Designing a minibinder against a bacterial HicA family toxin

The target is a bacterial addiction module toxin of the HicA family: MKLYKVREILRVLKNDGWVLLRQKGSHQQFAHPTKKGLVTVSFHSSNDDLHPRIAKSIFNQAGLKEDK

The starting minibinder is: HQQLSAEERRRAIENLREKLRQIEPIEQDMLREMQQRAQQQQEGQEEDEDEPSAEQQRQMLSNILKMQAILKRRLRALQQ

The two are predicted to dock like this:
Amino acid sequence: MKLYKVREILRVLKNDGWVLLRQKGSHQQFAHPTKKGLVTVSFHSSNDDLHPRIAKSIFNQAGLKEDK
Amino acid sequence: HQQLSAEERRRAIENLREKLRQIEPIEQDMLREMQQRAQQQQEGQEEDEDEPSAEQQRQMLSNILKMQAILKRRLRALQQ
Repeated sequence: MKLYKVREILRVLKNDGWVLLRQKGSHQQFAHPTKKGLVTVSFHSSNDDLHPRIAKSIFNQAGLKEDK
Repeated sequence: HQQLSAEERRRAIENLREKLRQIEPIEQDMLREMQQRAQQQQEGQEEDEDEPSAEQQRQMLSNILKMQAILKRRLRALQQ
């Protein structure tokens, strides 16, 4: 499992068409024009490392495969 | 291109309605926060630097409105 920085996850989401709708405190919420649901990413700095299990959960919520 | 069965069309309508319901409170919270920011600026209060800037708030509201417009257009197309 690759170790992701938060900014890398945010870029992956943006490239797939997820759009930031709201940021409150440490939480950002995204929606996609054609995919179901919302994706939430929680962080204090975009340079933070994400725990691998959290990164996997975000990829699953977004319907994306992990990068290798 | 794909033609939808009546059941698939109904399910697609339900999915679009649910997504709009999920976005509505996000929009309302954003509008409320923007109004609070405007009041704080009139009172000379300093904003928290860790929160989104006014420009970032305007961009997020624009994103919300664009997303809603896309979803409403798709919903209308399915309902006709």

All structures and binding outcomes here are computed predictions, not laboratory measurements.

Could Glu33 to Asp, Gln36 to Glu and Glu47 to Pro cost the binder some grip? Of these, only Glu33 has steady contacts, forming salt bridges with target Arg22 and Lys24. No, the predicted grip tightens. Asp33 keeps Arg22 while Glu36 takes over Lys24, so giving each positive charge its own acidic partner may help. Pro47 stays off the target, but binder Ile26 gains target Leu38 and binder Asp50 gains a backbone hydrogen bond to target Gln23. This variant becomes the template for further substitutions.

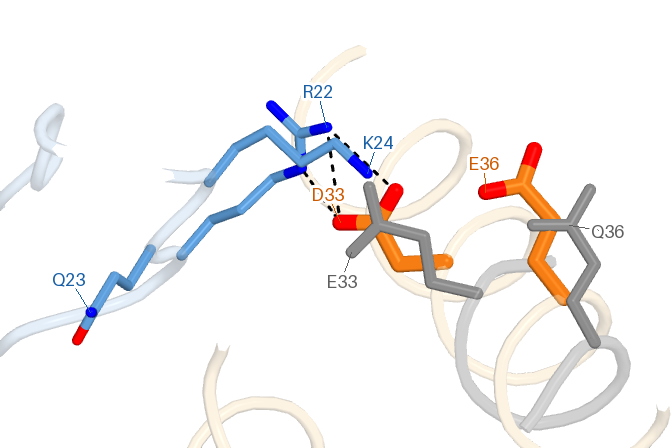
Glu33 to Asp and Gln36 to Glu near target Arg22, Gln23 and Lys24, with old side chains gray, new ones orange and the target blue. In every panel, a dashed line is a polar contact in that particular model; the text counts only contacts that most of the models share.

If we introduce Asp29 to Glu, Asp33 to Tyr and Arg74 to Ala, should the binder improve? Both aspartates pair with target Arg22, and Arg74 hydrogen-bonds to the backbone of target Pro33. No, expect a steep decline. Glu29 reaches target Arg22 and Lys24, but Tyr33 and Ala74 hold nothing, and binder Met30 and Glu36 lose their contacts. Thinning the acidic cluster is a plausible cause.

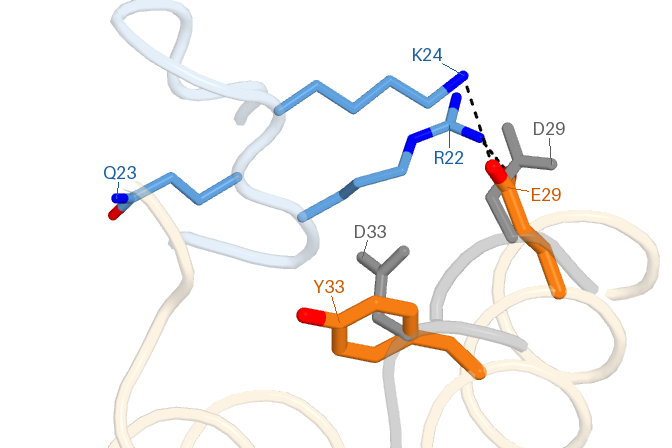
Asp29 to Glu and Asp33 to Tyr near target Arg22 and Lys24.

What's the verdict on Ile23 to Val, Glu51 to Trp and Met60 to Trp? Ile23 rests on target Leu21, Glu51 grazes target Lys24 and Gly25, and Met60 lies along the target strand from Leu20 to Gln23. Unfavourable, with far weaker predicted binding. No reliable bound arrangement emerges, perhaps because tryptophan is too bulky for the space that flexible methionine fills.

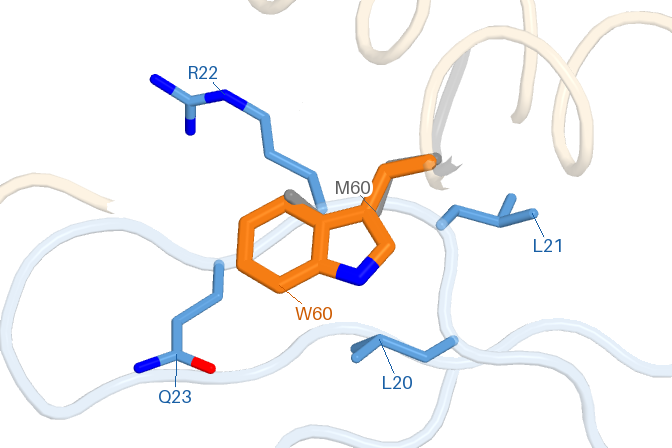
Met60 to Trp beside target Leu20 through Gln23.

Are Asn15 to Asp, Asp50 to Glu and Met60 to Ile likely to make the binder stickier? Asn15 brushes target Lys36, Asp50 meets target Gln23 and Gly25, and Met60 spans the strand. No, predicted binding is about unchanged. Asp15 gains a salt bridge to Lys36, but Glu50 only skims Gln23, Ile60 reaches just target Leu20 and Leu21, and binder Glu36 loses its salt bridge. Gains and losses may cancel.

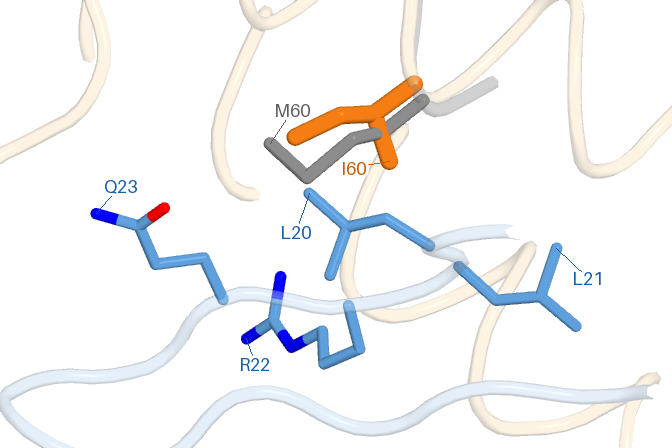
Met60 to Ile beside target Leu20 through Gln23.

Could Met60 to Ala, Asn63 to Ile and Met67 to Ala loosen the binder's hold? All sit on its second helix: Met60 covers the strand, Asn63 touches target Val19 and hydrogen-bonds to the Leu20 backbone, and Met67 nestles against target Val19, Ala31, His32 and Pro33. Yes, the predicted hold loosens sharply. The binder has no convincing placement, probably because it gives up two large hydrophobic side chains and a hydrogen bond together.

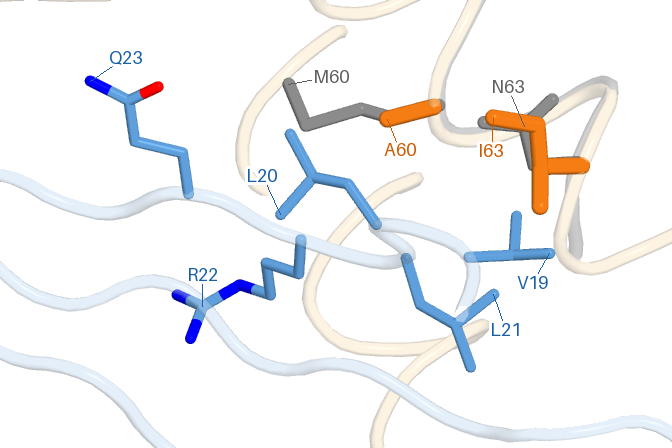
Asn63 to Ile and Met60 to Ala, overlaid on the template's pose near target Val19 through Gln23.

Should we expect improvement from Asp50 to Phe, Leu71 to Ile and Arg74 to Ala? Asp50 contacts target Gln23 and Gly25, while Leu71 grazes target Pro33 and Arg74 bonds to its backbone. No, expect no meaningful change. Phe50 keeps the old contacts and adds target His44, and Ile71 still grazes Pro33. The Arg74 bond disappears, as does binder Ile23's contact with target Leu21. Position 50 may be tolerant because its hydrogen bond uses the backbone.

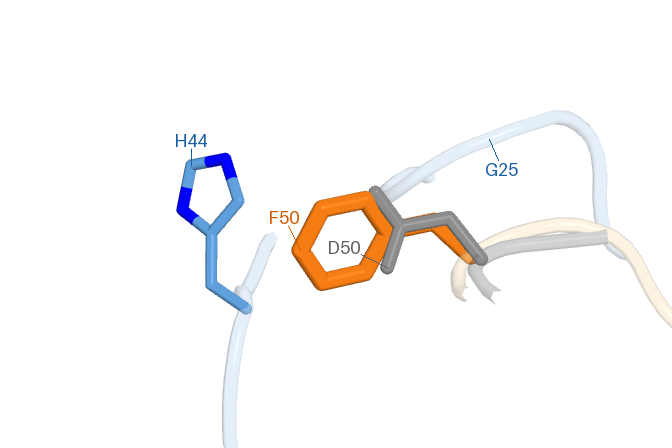
Asp50 to Phe near target Gly25 and His44.

What's the verdict on Asp29 to Gln, Met60 to Gln and Met67 to Arg? Asp29 pairs with target Arg22, and the methionines cover the target surface around Val19, Leu21 and Pro33. Strongly unfavourable, with much weaker modelled binding. No dependable complex forms. Polar groups probably suit this greasy surface poorly, and neutralising position 29 may add to the cost.

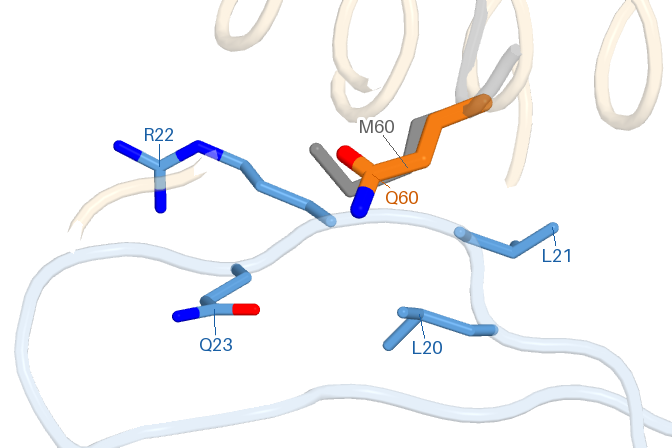
Met60 to Gln, overlaid on the template's pose beside target Leu20 through Gln23.

Are Ile26 to Leu, Glu51 to Arg and Met67 to Phe likely to make the binder stickier? Ile26 touches target Leu21, Arg22 and Leu38, Glu51 lies by target Lys24, and Met67 sits against target Val19 and Ala31 through Pro33. No, it is predicted to be far less sticky. Its position becomes uncertain. Leucine and phenylalanine remain hydrophobic but may have unsuitable shapes, and Arg51 could repel Lys24.

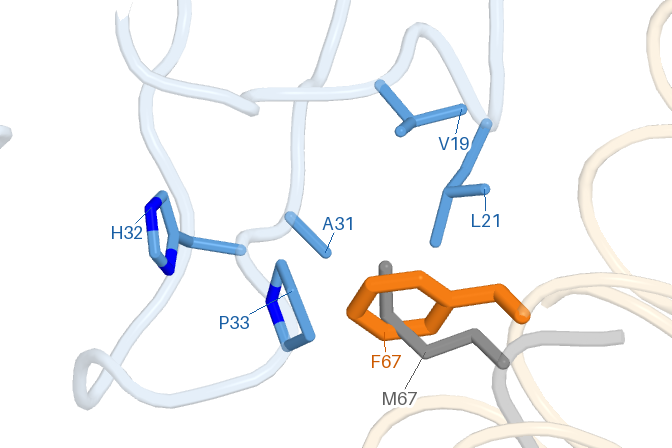
Met67 to Phe near target Val19, Ala31, His32 and Pro33.

Could Asp33 to Phe, Pro52 to Ser and Met67 to Arg cost the binder some grip? Asp33 pairs with target Arg22, Pro52 leans on target Gln23, and Met67 covers the patch around target Ala31. Yes, the computed grip weakens greatly. There is no trustworthy pose to inspect, but removing a salt bridge and pushing a charge into a hydrophobic patch are both likely costs.

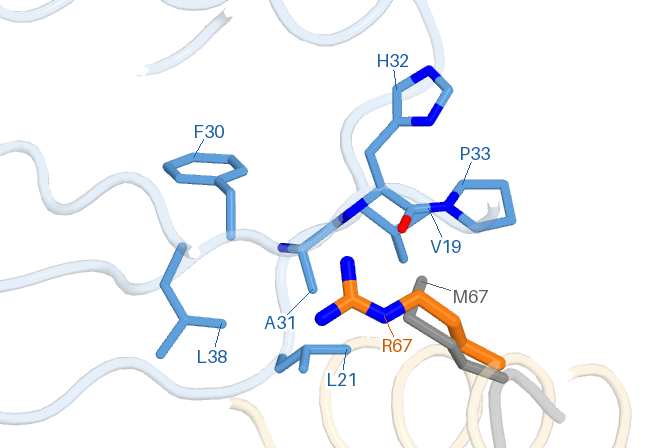
Met67 to Arg, overlaid on the template's pose near target Val19, Ala31 and Pro33.

If we introduce Gln22 to Asn, Asp29 to Trp and Glu36 to Ser, should binding improve? Binder Gln22 skims target Gly37, while Asp29 and Glu36 pair with target Arg22 and Lys24 respectively. No, expect a decline. Trp29 lies against both basic residues, but Asn22 and Ser36 make no steady contact, and binder Asp33 loses its salt bridge too. Aromatic packing seems an incomplete replacement for charge pairing.

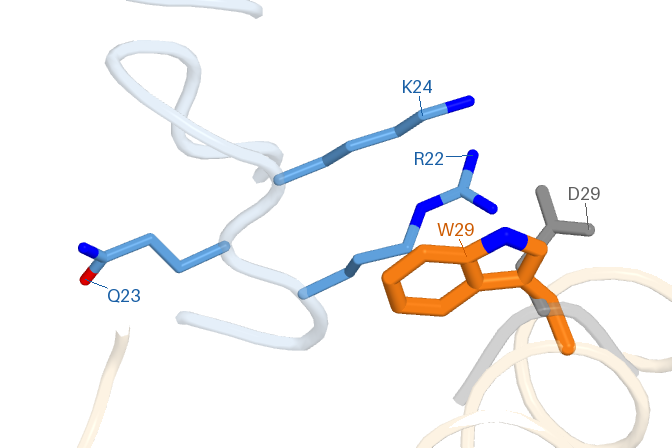
Asp29 to Trp near target Arg22 and Lys24.

What's the verdict on Glu51 to Asp, Ile64 to Leu and Leu71 to Phe? Glu51 grazes target Lys24 and Gly25, Ile64 rests on target Leu21, and Leu71 brushes target Pro33. Unfavourable, with weaker predicted binding. Yet Asp51 gains a salt bridge to Lys24 and a hydrogen bond to the Gly25 backbone, Leu64 keeps Leu21, and Phe71 settles against Pro33. These contacts do not explain the decline.

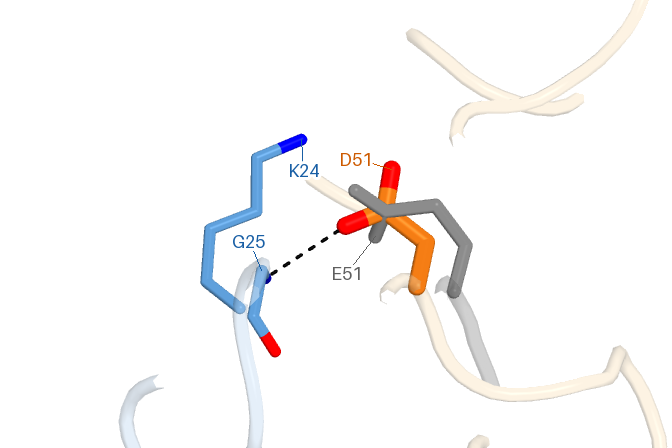
Glu51 to Asp near target Lys24 and Gly25.

Are Lys19 to Leu, Glu51 to Asp and Ser53 to Asp likely to make the binder stickier? Lys19 hydrogen-bonds to the backbones of target His32, Lys35 and Gly37, Glu51 sits loosely by target Lys24 and Gly25, and Ser53 has no steady partner. Yes, it is predicted to be stickier. Leu19 lies against target Gly37 and Leu38, and binder Gln22 also reaches Leu38. Asp51 forms a salt bridge with Lys24 and bonds to the Gly25 backbone, while Asp53 stays free. Snug hydrophobic packing and a better anchored loop may both contribute, though neither is tested alone. This variant becomes the new template.

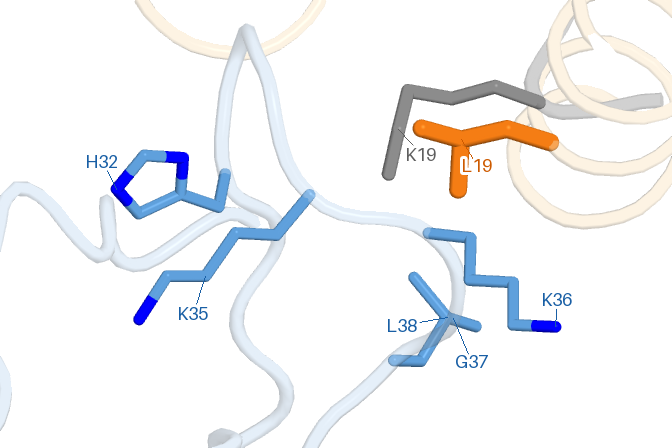
Lys19 to Leu near target His32, Lys35, Gly37 and Leu38.

Could Asn15 to Gln, Ile26 to Ser and Met30 to His weaken the grip? Asn15 brushes target Lys36, Ile26 now touches target Leu21, Arg22, Gln29 and Leu38, and Met30 leans on Arg22. Yes, the predicted grip is far looser. Gln15 changes little and His30 bonds to the Leu21 backbone, but Ser26 retains only Arg22, and binder Asp33 and Glu36 lose their salt bridges. Hydrophobic packing here may help position the neighbouring acids.

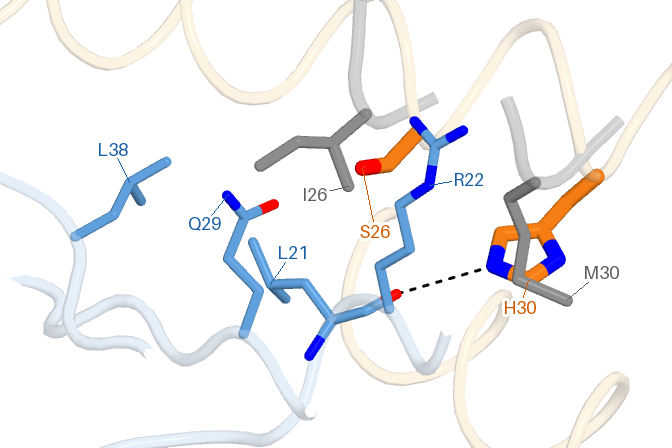
Ile26 to Ser and Met30 to His near target Leu21, Arg22, Gln29 and Leu38.

Should we expect a better binder from Asp29 to Phe, Asp33 to Glu and Asn63 to Gly? The aspartates hold target Arg22, and Asn63 contacts target Val19 and the Leu20 backbone. No, expect a large decline. The binder cannot be placed reliably. Phenylalanine removes a charge, while glycine gives up a side-chain hydrogen bond and tends to destabilise helices, so either could be responsible.

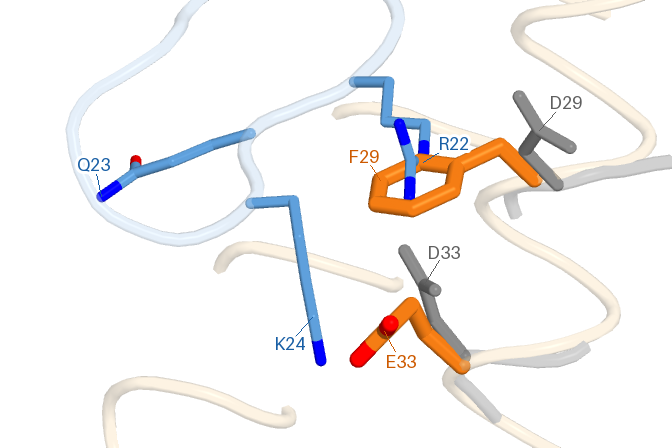
Asp29 to Phe and Asp33 to Glu, overlaid on the template's pose near target Arg22 and Lys24.

What's the verdict on Arg37 to Tyr, Gln40 to Met and Glu55 to Ala? None of these binder residues steadily touches the target. Neutral, with predicted binding about the same. Their replacements also stay clear, which probably explains why such different chemistry matters so little.

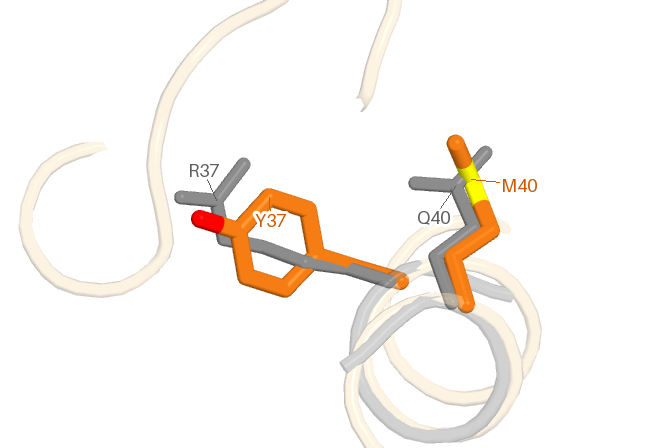
Arg37 to Tyr and Gln40 to Met, with no target residue close enough to draw.

Is Asn15 to Asp, together with Arg37 to Tyr and Glu55 to Ala, likely to make the binder stickier? Only Asn15 reaches the target, lightly, at Lys36. No, modelled binding is essentially unchanged. Tyr37 and Ala55 remain uninvolved, and this time Asp15 merely grazes Lys36, suggesting that a salt bridge here is not dependable.

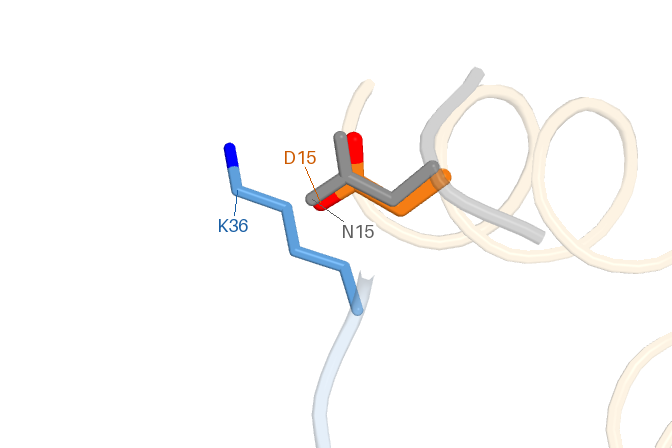
Asn15 to Asp near target Lys36.

Could Met30 to Ile, Ile70 to Asn and Arg74 to Pro cost some grip? Met30 leans on target Arg22, Ile70 skims target Pro33, and Arg74 contacts target Pro33 and Thr34. No, the predicted grip stays much as before. Ile30 keeps Arg22, while Asn70 and Pro74 let go and binder Asp51 loses its salt bridge. New contacts from binder Glu18 and Leu19 to the target loop around Lys36 may compensate.

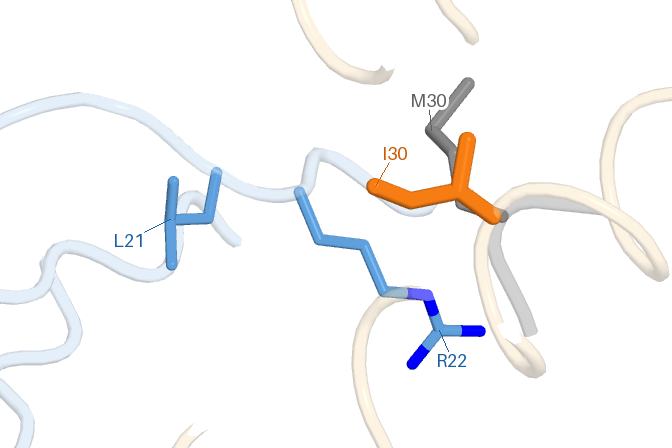
Met30 to Ile near target Leu21 and Arg22.

If we introduce Leu19 to Arg, Ile23 to Val and Met30 to Phe, should the binder improve? Leu19 covers target Gly37 and Leu38, Ile23 meets target Leu21, and Met30 meets target Arg22. No, expect a sharp decline. Arg19 bonds to the backbones of target His32 and Lys35, and Val23 keeps Leu21, but Phe30 makes only glancing contact. Binder positions 19 and 22 both leave Leu38, and binder Asp51 releases target Lys24. The new polar contacts apparently cannot repay these losses.

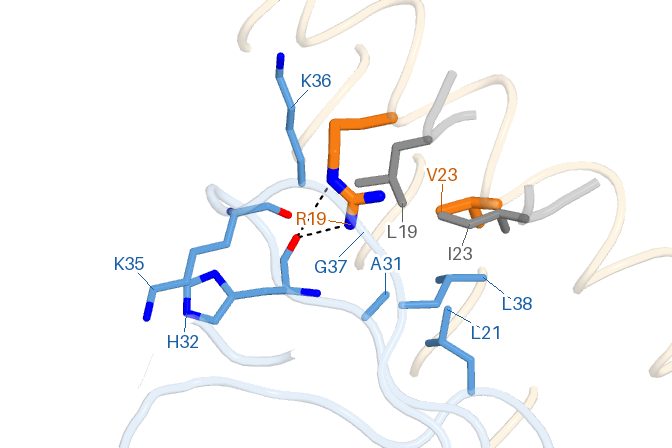
Leu19 to Arg and Ile23 to Val near target Leu21, His32, Lys35 and Leu38.

What's the verdict on Leu19 to Phe, Glu36 to Lys and Asp50 to Asn? Leu19 rests on target Gly37 and Leu38, Glu36 pairs with target Lys24, and Asp50 meets target Gln23 and Gly25. Unfavourable, with far weaker predicted binding. Asn50 preserves its contacts, but Phe19 loses Leu38 and Lys36 on the binder puts a positive charge beside Lys24. Repulsion and poorer packing are the likely reasons.

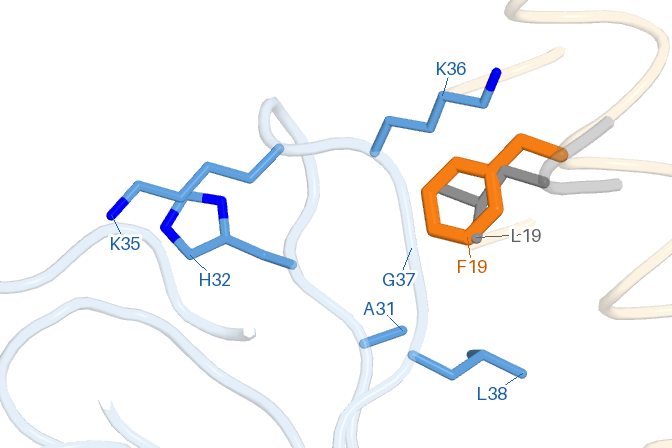
Leu19 to Phe near target Gly37 and Leu38.

The best design overall carries Lys19 to Leu, Glu33 to Asp, Gln36 to Glu, Glu47 to Pro, Glu51 to Asp and Ser53 to Asp. It has a confidently modelled interface and is predicted to bind better than the start. Its sequence is: HQQLSAEERRRAIENLRELLRQIEPIEQDMLRDMQERAQQQQEGQEPDEDDPDAEQQRQMLSNILKMQAILKRRLRALQQ

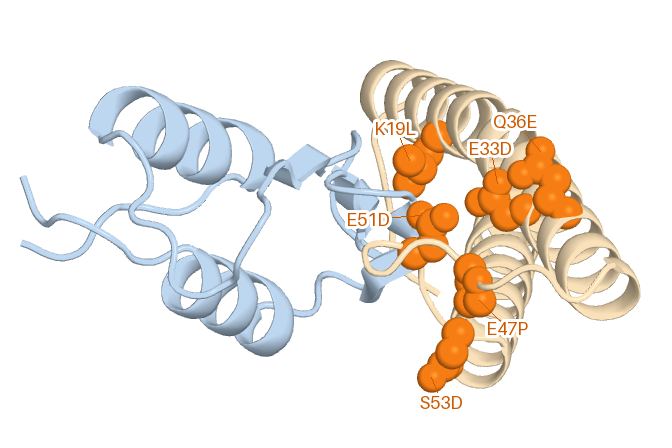
The whole final complex, with the target pale blue, the binder pale orange and side chains that differ from the start as orange spheres.

Against this target, the predictions favour a hydrophobic core bordered by acids, although substitutions made in groups leave each residue's role an inference. Binder Ile23, Ile26, Met60 and Ile64 surround target Leu21, Met67 covers target Val19 and Ala31 through Pro33, and Asn63 hydrogen-bonds to the target's Leu20 backbone. A leucine at binder position 19 extends the packing to target Gly37 and Leu38. At the charged edge, binder Asp29 and Asp33 pair with target Arg22, while Glu36 and Asp51 pair with target Lys24.

The predictions argue against stripping away those acids, placing positive charge near target Lys24, replacing binder Ile26, Asn63 or Met67, or making position 60 tiny, polar or very bulky. Isoleucine appears tolerable at binder positions 30 and 60, and there seems to be more freedom at 15, 50 and 74, as well as at 37, 40 and 55, which lie outside the interface.